# Replacements in a minibinder against a putative restriction endonuclease domain

The target was a protein annotated as containing a putative restriction endonuclease domain, and the sequence used may represent just one of its domains. The binding site lay across a set of strands, their adjoining loops and the start of a helix.

Target sequence: MLENIATSSGVSPLPSVESEDETAMPSLNHSYICLQILKQLISNETIEPLPELTLDIANGLTPGISIFPKAKIQSNPFRDILRFQERPILAIEVVSSSQIIQEMLQKATQLVNEGVKVVWTVEPYSRTVFVTTQNGETLFHEELIENEGIQVDFSKFFPKKIN

Starting binder, 82 residues: MKLKITKEEREAAKKVFKRAKKEKESVDEVLANVAPLIEKYPNSKFLQVLYDLLEYQRKIIAAGRLESIDLDLFERIVEKNQ

Predicted starting complex, target first:
């Protein structure tokens, strides 16, 4: 499963050939940061942050975290929904160490075009967050970010860079 | 708050990326041209973050996941951040 990290492929032609897609697997840093984000979000009683929810967009875009008003979400084990039709207020993506930020930002634009109000794309190496809206993207670094009444303090959990 | 960039820092960074695009510079050449800007503006958190983003792309290029630096991305970052 840990194969195919180094190839000579380019950005646009990174094809979905056989085993090359395995490099998009979540890393430790990806999983850790997703957890830290969720821990801050669950104290907000007005929202429901849902990890790894498939949205009815394209072939099933699945943000790392999709955030909805709490009233919009009710789990029913007897009536499951495979491709959720509501758009989250905010989608959060954490870039894995082997993923290409440009592709993640393209997905962020696609999500906004499909009705998501804002997307946060978190890049752990530079400890930055790209905020994508209809007006483009803006960069933040290691600070509190608030959009649509939803807050996460990114100053608290990024690993420090060590020389 | 958004990362702040001064007009002087923005214009200097824009020149680096416009040159890189025109000359088709490698990520290593771009990093070499950004490093003096960090020395010139040592209190610029924006330029330090910009350098770290470029280092990340260097790692992905070295791993064979990206063929070349995405200069359009960096031009957008420099142009739109205040």
């Amino acid at each position: 499963m840990l194969e195919n990290i180094a190839t000579s492929s380019g950005v646009s032609p990174l094809p979905s050939v056989e085993s090359e897609d395995e490099t998009a697997m979540p890393s430790l840093n990806h999983s850790y940061i997703c957890l830290q984000i969720l821990k801050q979000l669950i104290s907000n009683e007005t929202i429901e942050p849902l990890p790894e929810l498939t949205l009815d967009i394209a072939n099933g875009l699945t943000p790392g975290i999709s955030i909805f008003p709490k009233a919009k979400i009710q789990s029913n084990p007897f009536r499951d929904i495979l491709r959720f039709q509501e758009r989250p207020i905010l989608a959060i993506e954490v870039v894995s160490s082997s993923q290409i930020i440009q592709e993640m930002l393209q997905k962020a634009t696609q999500l906004v075009n499909e009705g998501v109000k804002v997307v946060w794309t978190v890049e752990p190496y530079s400890r930055t967050v790209f905020v994508t809206t209809q007006n483009g993207e803006t960069l933040f670094h290691e600070e509190l970010i608030e959009n649509e009444g939803i807050q996460v303090d990114f100053s608290k959990f990024f690993p420090k860079k060590i020389n | 708050m958004k990362l702040k960039i001064t007009k002087e820092e923005r214009e200097a960074a824009k020149k680096v990326f416009k040159r890189a695009k025109k000359e088709k510079e490698s990520v290593d050449e771009v990093l070499a041209n950004v490093a003096p800007l960090i020395e010139k503006y040592p209190n610029s958190k924006f330029l330090q973050v910009l350098y770290d983003l470029l280092e990340y792309q260097r790692k992905i290029i070295a791993a064979g996941r990206l063929e070349s630096i995405d200069l359009d991305l960096f031009e957008r970052i420099v142009e739109k951040n205040q």

The starting binder laid its third helix across target residues Tyr125, Ser126, Phe130 and His141. Its fourth helix reached the target's Gln102 and Glu137, and both ends of its chain met the target strand carrying Leu139.

All structures and binding changes described here were computed, and none was measured in the laboratory. Each candidate carried replacements in the binder and was compared with the running best, initially the starting design.

## Alanine in place of Gly64 and leucine in place of Asn81

This pair was predicted to diminish binding and was not kept. The binder's Gly64, in a loop, had no steady target contact, whereas Asn81 packed against the target's Leu139 and hydrogen-bonded to its backbone. Leucine cannot form a side-chain hydrogen bond, and alanine tolerates fewer loop conformations than glycine. Either could have mattered, but the candidate gave no reliable pose to examine.

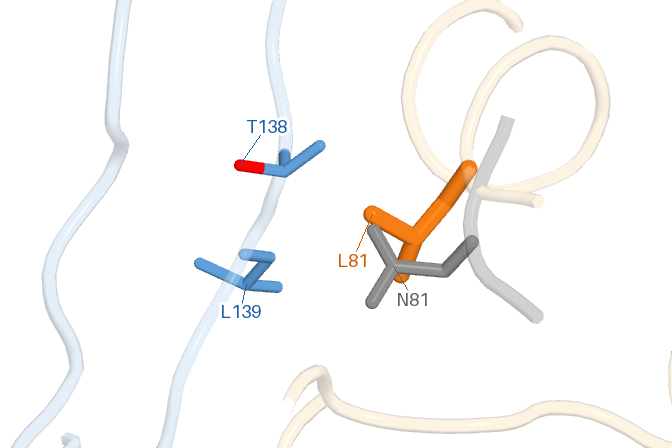
Leucine in place of Asn81 near target Thr138 and Leu139, with the old side chain in gray, the new one in orange and target residues in blue. Here and below, any dashes link polar atoms that lie close in one sampled model; the text goes by what most predictions agree on, which may be fewer bonds.

## Alanine in place of Leu3

Computed binding went down, and leucine was retained. In the binder's N-terminal loop, Leu3 had packed against target Leu139 and His141 and shared a backbone hydrogen bond with Leu139. Alanine only grazed this region, and the binder's Tyr56 also lost its bond to the backbone of target Ser96, although new contacts appeared elsewhere. A bulky hydrophobic side chain probably helped seat the terminus on the strand.

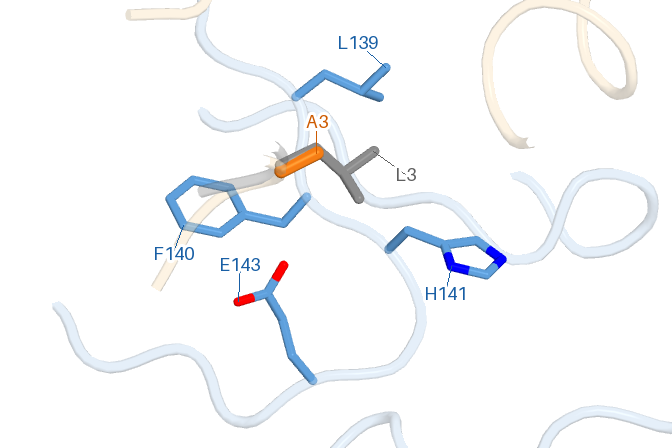
Alanine in place of Leu3, with target Leu139, Phe140, His141 and Glu143.

## Alanine in place of Glu67 and asparagine in place of Asp70

The candidate performed about as well as the running best in silico and was set aside. Binder loop position 67 made no steady contact with either side chain. Asn70 still packed against target Gln102 but lacked the aspartate's hydrogen bond. The binder's Gln57 gained a bond to Gln102, while Leu3 lost its backbone bond to target Leu139, so gains and losses may have balanced.

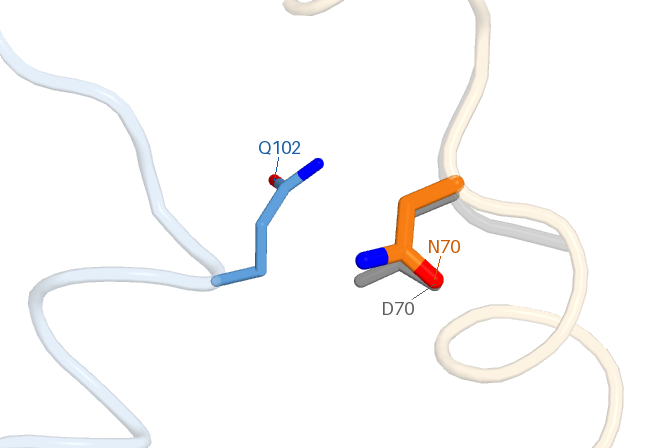
Asparagine in place of Asp70, beside target Gln102.

## Arginine in place of Lys2 and asparagine in place of Asp70

These replacements left computed binding essentially unchanged and were not adopted. Arginine, also long and positively charged, packed against target Thr138 and Phe140 as lysine had. Asn70 again touched target Gln102 without bonding to it, suggesting that this hydrogen bond was dispensable.

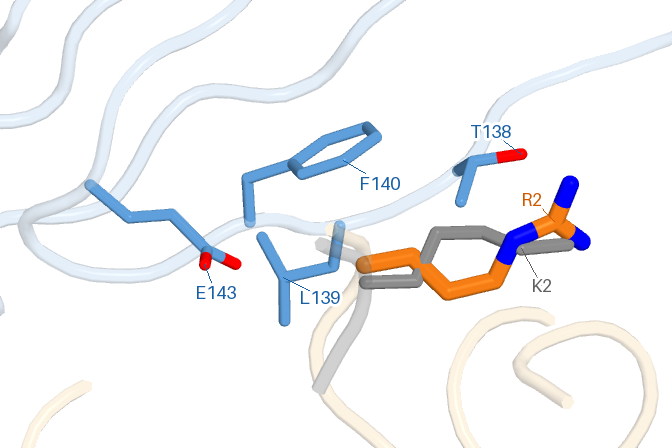
Arginine in place of Lys2, with target Thr138, Leu139, Phe140 and Glu143.

## Leucine in place of Lys45 and asparagine in place of Leu53

This candidate was a much poorer predicted binder and was discarded. Both positions lay in the binder's third helix, where Lys45 had rested on target His141 and Leu53 on target Ser126 and Phe130. A polar amide at position 53 may have been costly to bury near the aromatic ring. With two changes and no dependable pose, however, the cause remained uncertain.

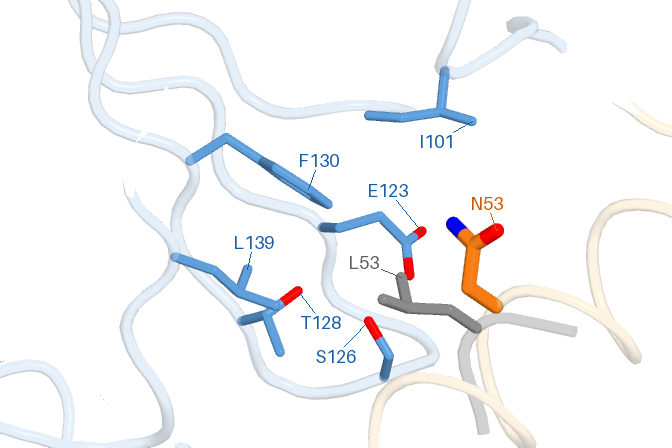
Asparagine in place of Leu53, among target Ile101, Glu123, Ser126, Thr128, Phe130 and Leu139.

## Glutamate in place of Ala12

The replacement was computed to be neutral and was not carried forward. Position 12, in the binder's first helix, had no steady target contact before or after, which probably explained why the added charge was tolerated.

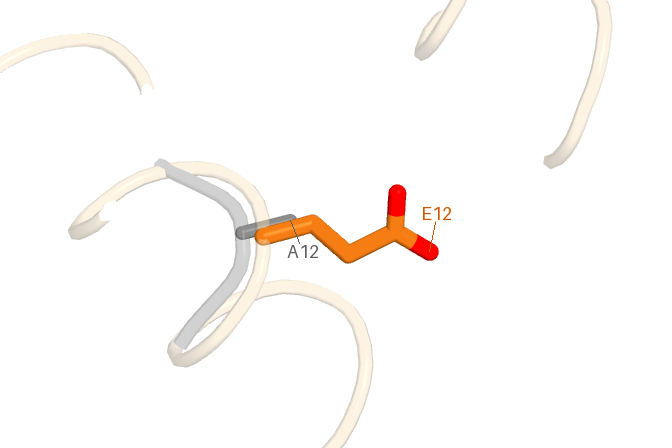
Glutamate in place of Ala12, with no target residue near enough to be drawn.

## Valine in place of Lys2 and valine in place of Glu67

Predicted binding held level, and the running best stood. Val2 preserved the packing against target Thr138 and Phe140, while Val67 made no lasting contact. The contact at binder position 2 apparently required neither length nor positive charge.

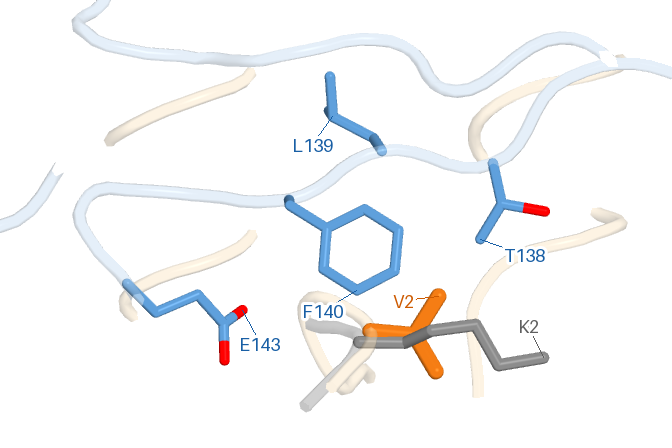
Valine in place of Lys2, with target Thr138, Leu139, Phe140 and Glu143.

## Isoleucine in place of Leu3 and alanine in place of Glu55

This combination roughly matched the running best in silico and was not retained. Ile3 packed against target Leu139, Phe140 and His141, although the backbone bonds to Leu139 from binder positions 3 and 81 were lost. Ala55, in the third helix, still touched target Tyr125 but could not hydrogen-bond to it. Set beside the alanine result at position 3, this suggested that hydrophobic bulk there mattered more than the backbone bond.

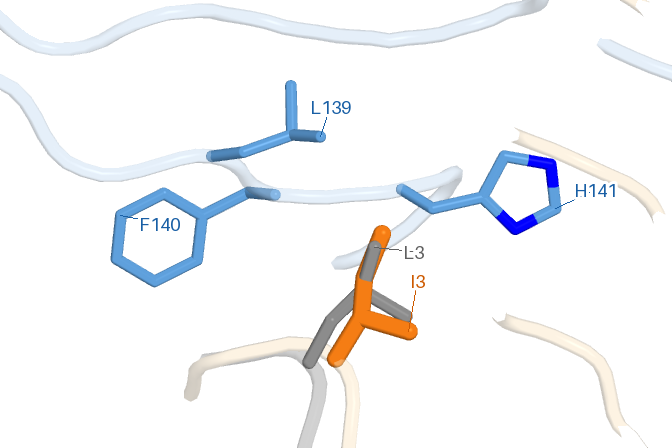
Isoleucine in place of Leu3, against target Leu139, Phe140 and His141.

## Lysine in place of Glu55 and aspartate in place of Lys80

The two charge reversals were computed to be strongly unfavorable and were dropped. The binder's Glu55 had bonded to target Tyr125, while Lys80, in the C-terminal loop, had no steady contact. Lys55 might have been repelled by the target's Lys161, or Asp80 by its Glu137. No trustworthy pose emerged to test either idea.

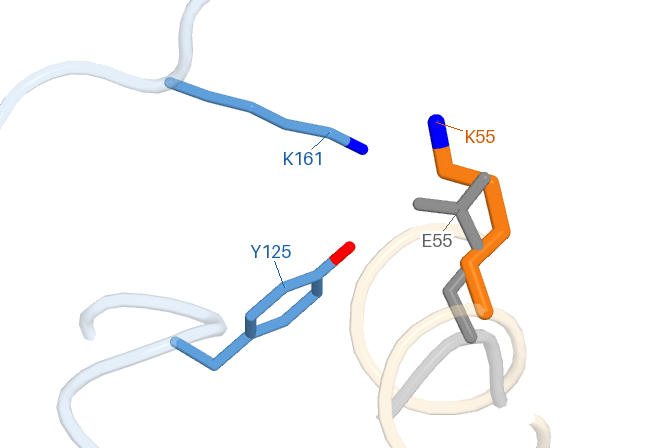
Lysine in place of Glu55, with the variant laid onto the earlier design's pose near target Tyr125 and Lys161.

## Aspartate in place of Glu67

Shortening this acidic side chain made no appreciable difference to computed binding, so it was not adopted. Neither residue engaged the target steadily. The binder's Tyr56 and Ile60 gained packing against target Ser97 and Ser98, respectively, without evident benefit.

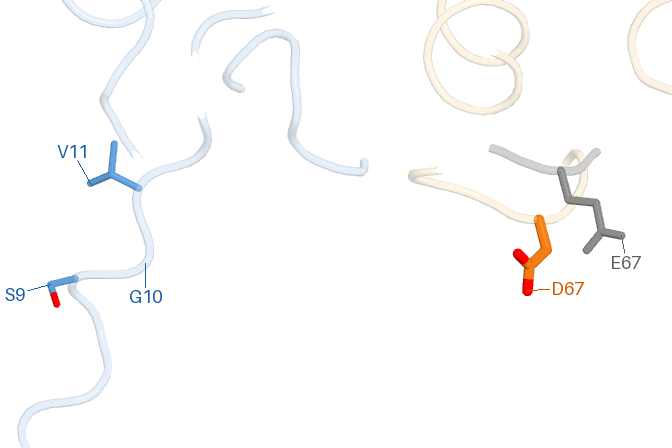
Aspartate in place of Glu67, with target Ser9, Gly10 and Val11.

## Glutamate in place of Lys2

The candidate was a comparable predicted binder, and the starting design remained the running best. Glu2 kept the contact with target Phe140 but lost that with Thr138. This binder position thus appeared largely indifferent to charge.

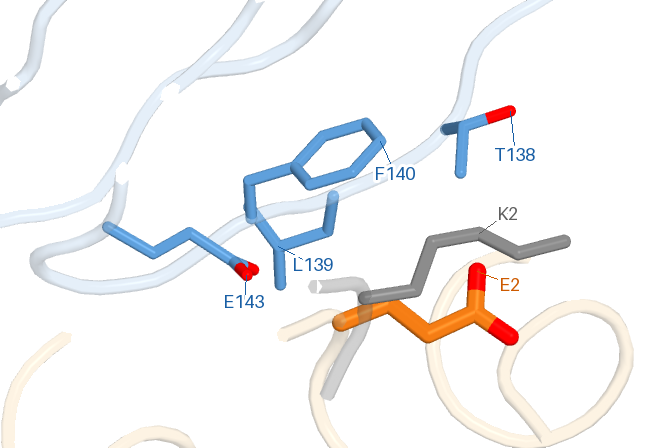
Glutamate in place of Lys2, with target Thr138, Leu139, Phe140 and Glu143.

## Glutamate in place of Lys45 and lysine in place of Arg76

Together these were predicted to boost binding, and the candidate became the running best. Glu45 added a hydrogen bond to target His141, where lysine had only packed, and a carboxylate is a natural partner for a histidine ring. Lys76, in the fourth helix, preserved the salt bridge to target Glu137. The binder's Tyr56 and Leu73 also gained packing against target Ile101, as did Ile77 against target Leu139. The new hydrogen bond was a plausible contributor, but neither replacement was tested alone.

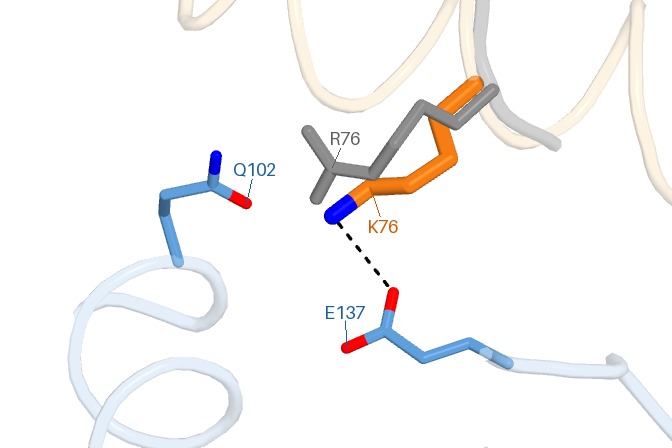
Lysine in place of Arg76, with target Gln102 and Glu137.

## Methionine in place of Glu45 and alanine in place of Glu55

Computed binding fell sharply, and both glutamates were kept. Met45 packed against target His141 without the hydrogen bond, and Ala55 scarcely reached target Tyr125. The binder's Leu73 lost contact with target Ile101, while Arg65 gained one with target Ser98. Because Ala55 had been tolerated in an earlier pairing, position 45 was the likelier cause, though the background had since changed.

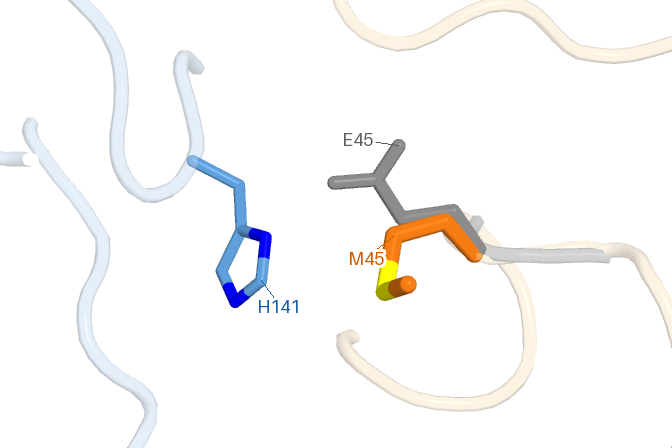
Methionine in place of Glu45, beside target His141.

## Isoleucine in place of Lys2 and asparagine in place of Lys76

This candidate underperformed by a wide margin in silico and was rejected. Ile2 retained packing against target Phe140 but not Thr138. The short, neutral Asn76 could not form the salt bridge and hardly met target Glu137, and the binder's Leu73 again lost target Ile101. Since position 2 had accepted varied side chains, the missing salt bridge was the more probable explanation.

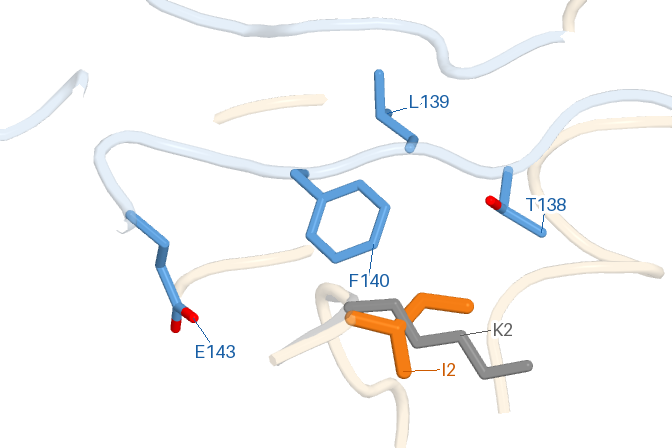
Isoleucine in place of Lys2, with target Thr138, Leu139, Phe140 and Glu143.

## Serine in place of Glu45 and valine in place of Ile77

The pair was predicted to diminish binding greatly and was not kept. Ser45 no longer held target His141, and Val77, in the fourth helix, kept target Leu139 but lost Phe130. The binder's Lys76 lost its salt bridge, and Leu73 shifted from target Ile101 to Leu105. New contacts from binder Leu53 and Lys59 evidently did not compensate. Both shorter side chains may have lacked the necessary reach.

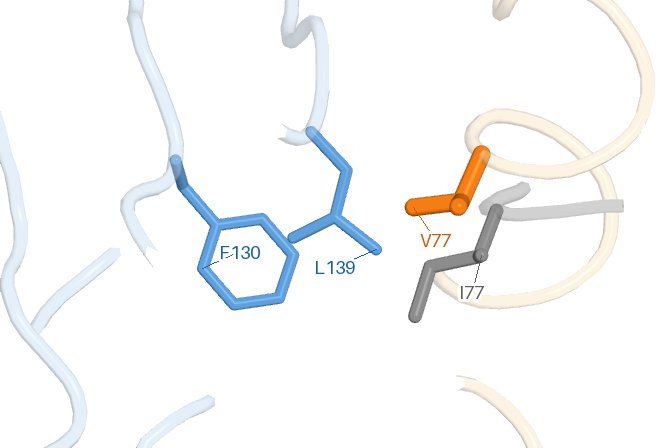
Valine in place of Ile77, with target Phe130 and Leu139.

## Proline in place of Lys2

Computed binding went up, and proline was carried into the running best. Pro2 packed against target Phe140 and lost the Thr138 contact, just as glutamate had without benefit, so the contacts did not explain the gain. Proline's ring restricts the backbone and may have held the binder's terminus in a shape suited to the neighboring target strand.

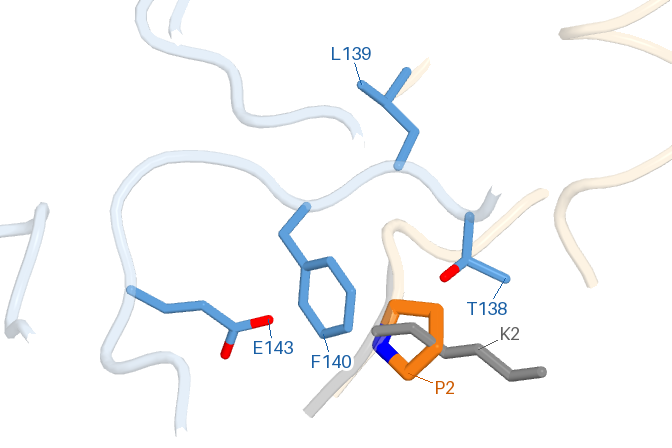
Proline in place of Lys2, with target Thr138, Leu139, Phe140 and Glu143.

## Leucine in place of Asp52 and leucine in place of Lys80

This candidate outperformed the running best in silico and succeeded it. Leu52, in the third helix, kept packing against target Tyr125 and Ser126 but gave up the aspartate's salt bridge to target Lys161. Leu80 packed against target Phe130 and Glu137, where lysine had only brushed Gly136 and Glu137. The binder's Lys76 gained a hydrogen bond to target Gln102, while Leu66 lost contact with target Ile100. Nonpolar packing beside the two aromatic rings may have outweighed the lost ion pair, although the leucines' contributions could not be separated.

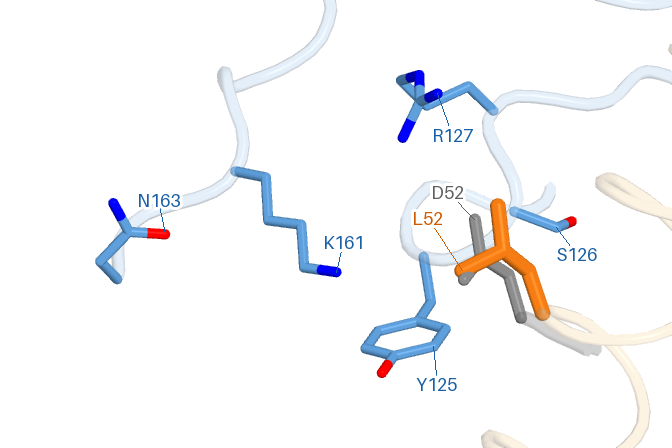
Leucine in place of Asp52, with target Tyr125, Ser126, Arg127, Lys161 and Asn163.

## Asparagine in place of Met1 and histidine in place of Leu53

These replacements were computed to be highly unfavorable and were not adopted. The binder took a different pose, in which Asn1 lost the backbone hydrogen bond that Met1 had made to target Glu143. Whereas Leu53 had rested on target Ser126, His53 packed against target Ile101 and Glu123 and bonded to Glu123 and the Gln99 backbone. Like the asparagine result, this was consistent with a nonpolar preference at position 53, but neither change had been made alone.

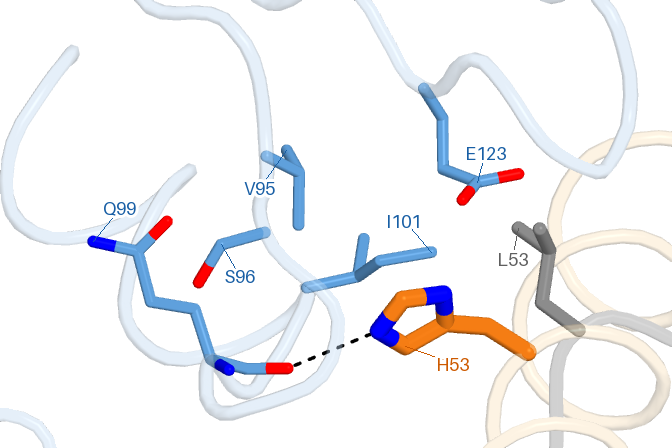
Histidine in place of Leu53, with the old binder laid onto the new pose near target Val95, Ser96, Gln99, Ile101 and Glu123.

## The final design

The best design overall carried proline in place of Lys2, glutamate in place of Lys45, leucine in place of Asp52, lysine in place of Arg76 and leucine in place of Lys80. It was a far better predicted binder than the starting design, and its interface was modelled with confidence.

Final sequence: MPLKITKEEREAAKKVFKRAKKEKESVDEVLANVAPLIEKYPNSEFLQVLYLLLEYQRKIIAAGRLESIDLDLFEKIVELNQ

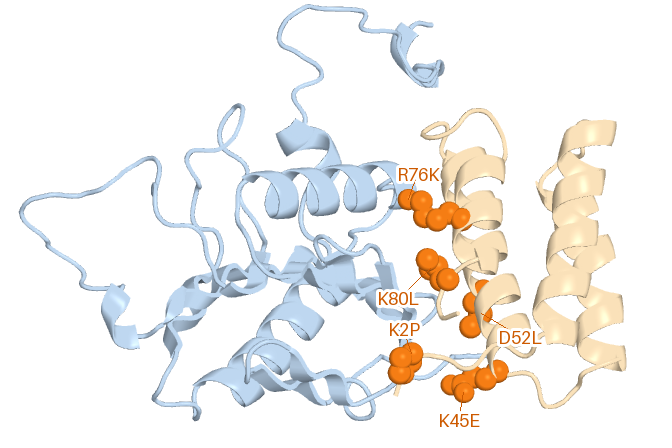
The whole final complex, with the target in pale blue, the binder in pale orange and side chains that differ from the start as orange spheres.

## What the predictions favored

The predictions favored a nonpolar center: binder Leu52 and Leu53 against target Tyr125 and Ser126, and binder Ile77 and Leu80 against target Phe130. The binder's Tyr56, never replaced, packed against target Ile101, Glu123 and Tyr125 and bonded to the backbone of Ser96 and Gln99. Around this center, they favored glutamate at binder position 45 for target His141 and a positive side chain at 76 for target Glu137. Along the target's Leu139 strand, they favored proline at binder position 2, a bulky hydrophobic residue at 3 and, tentatively, a hydrogen-bonding amide at 81.

Alanine at binder position 3 was disfavored on its own. The other warnings came from paired replacements and were less certain: polar residues at 53, leucine, methionine or serine at 45, a short neutral residue at 76, a smaller one at 77, and charge reversals at 55 and 80. The changes tried at 12, 67 and 70 had little effect on predicted binding.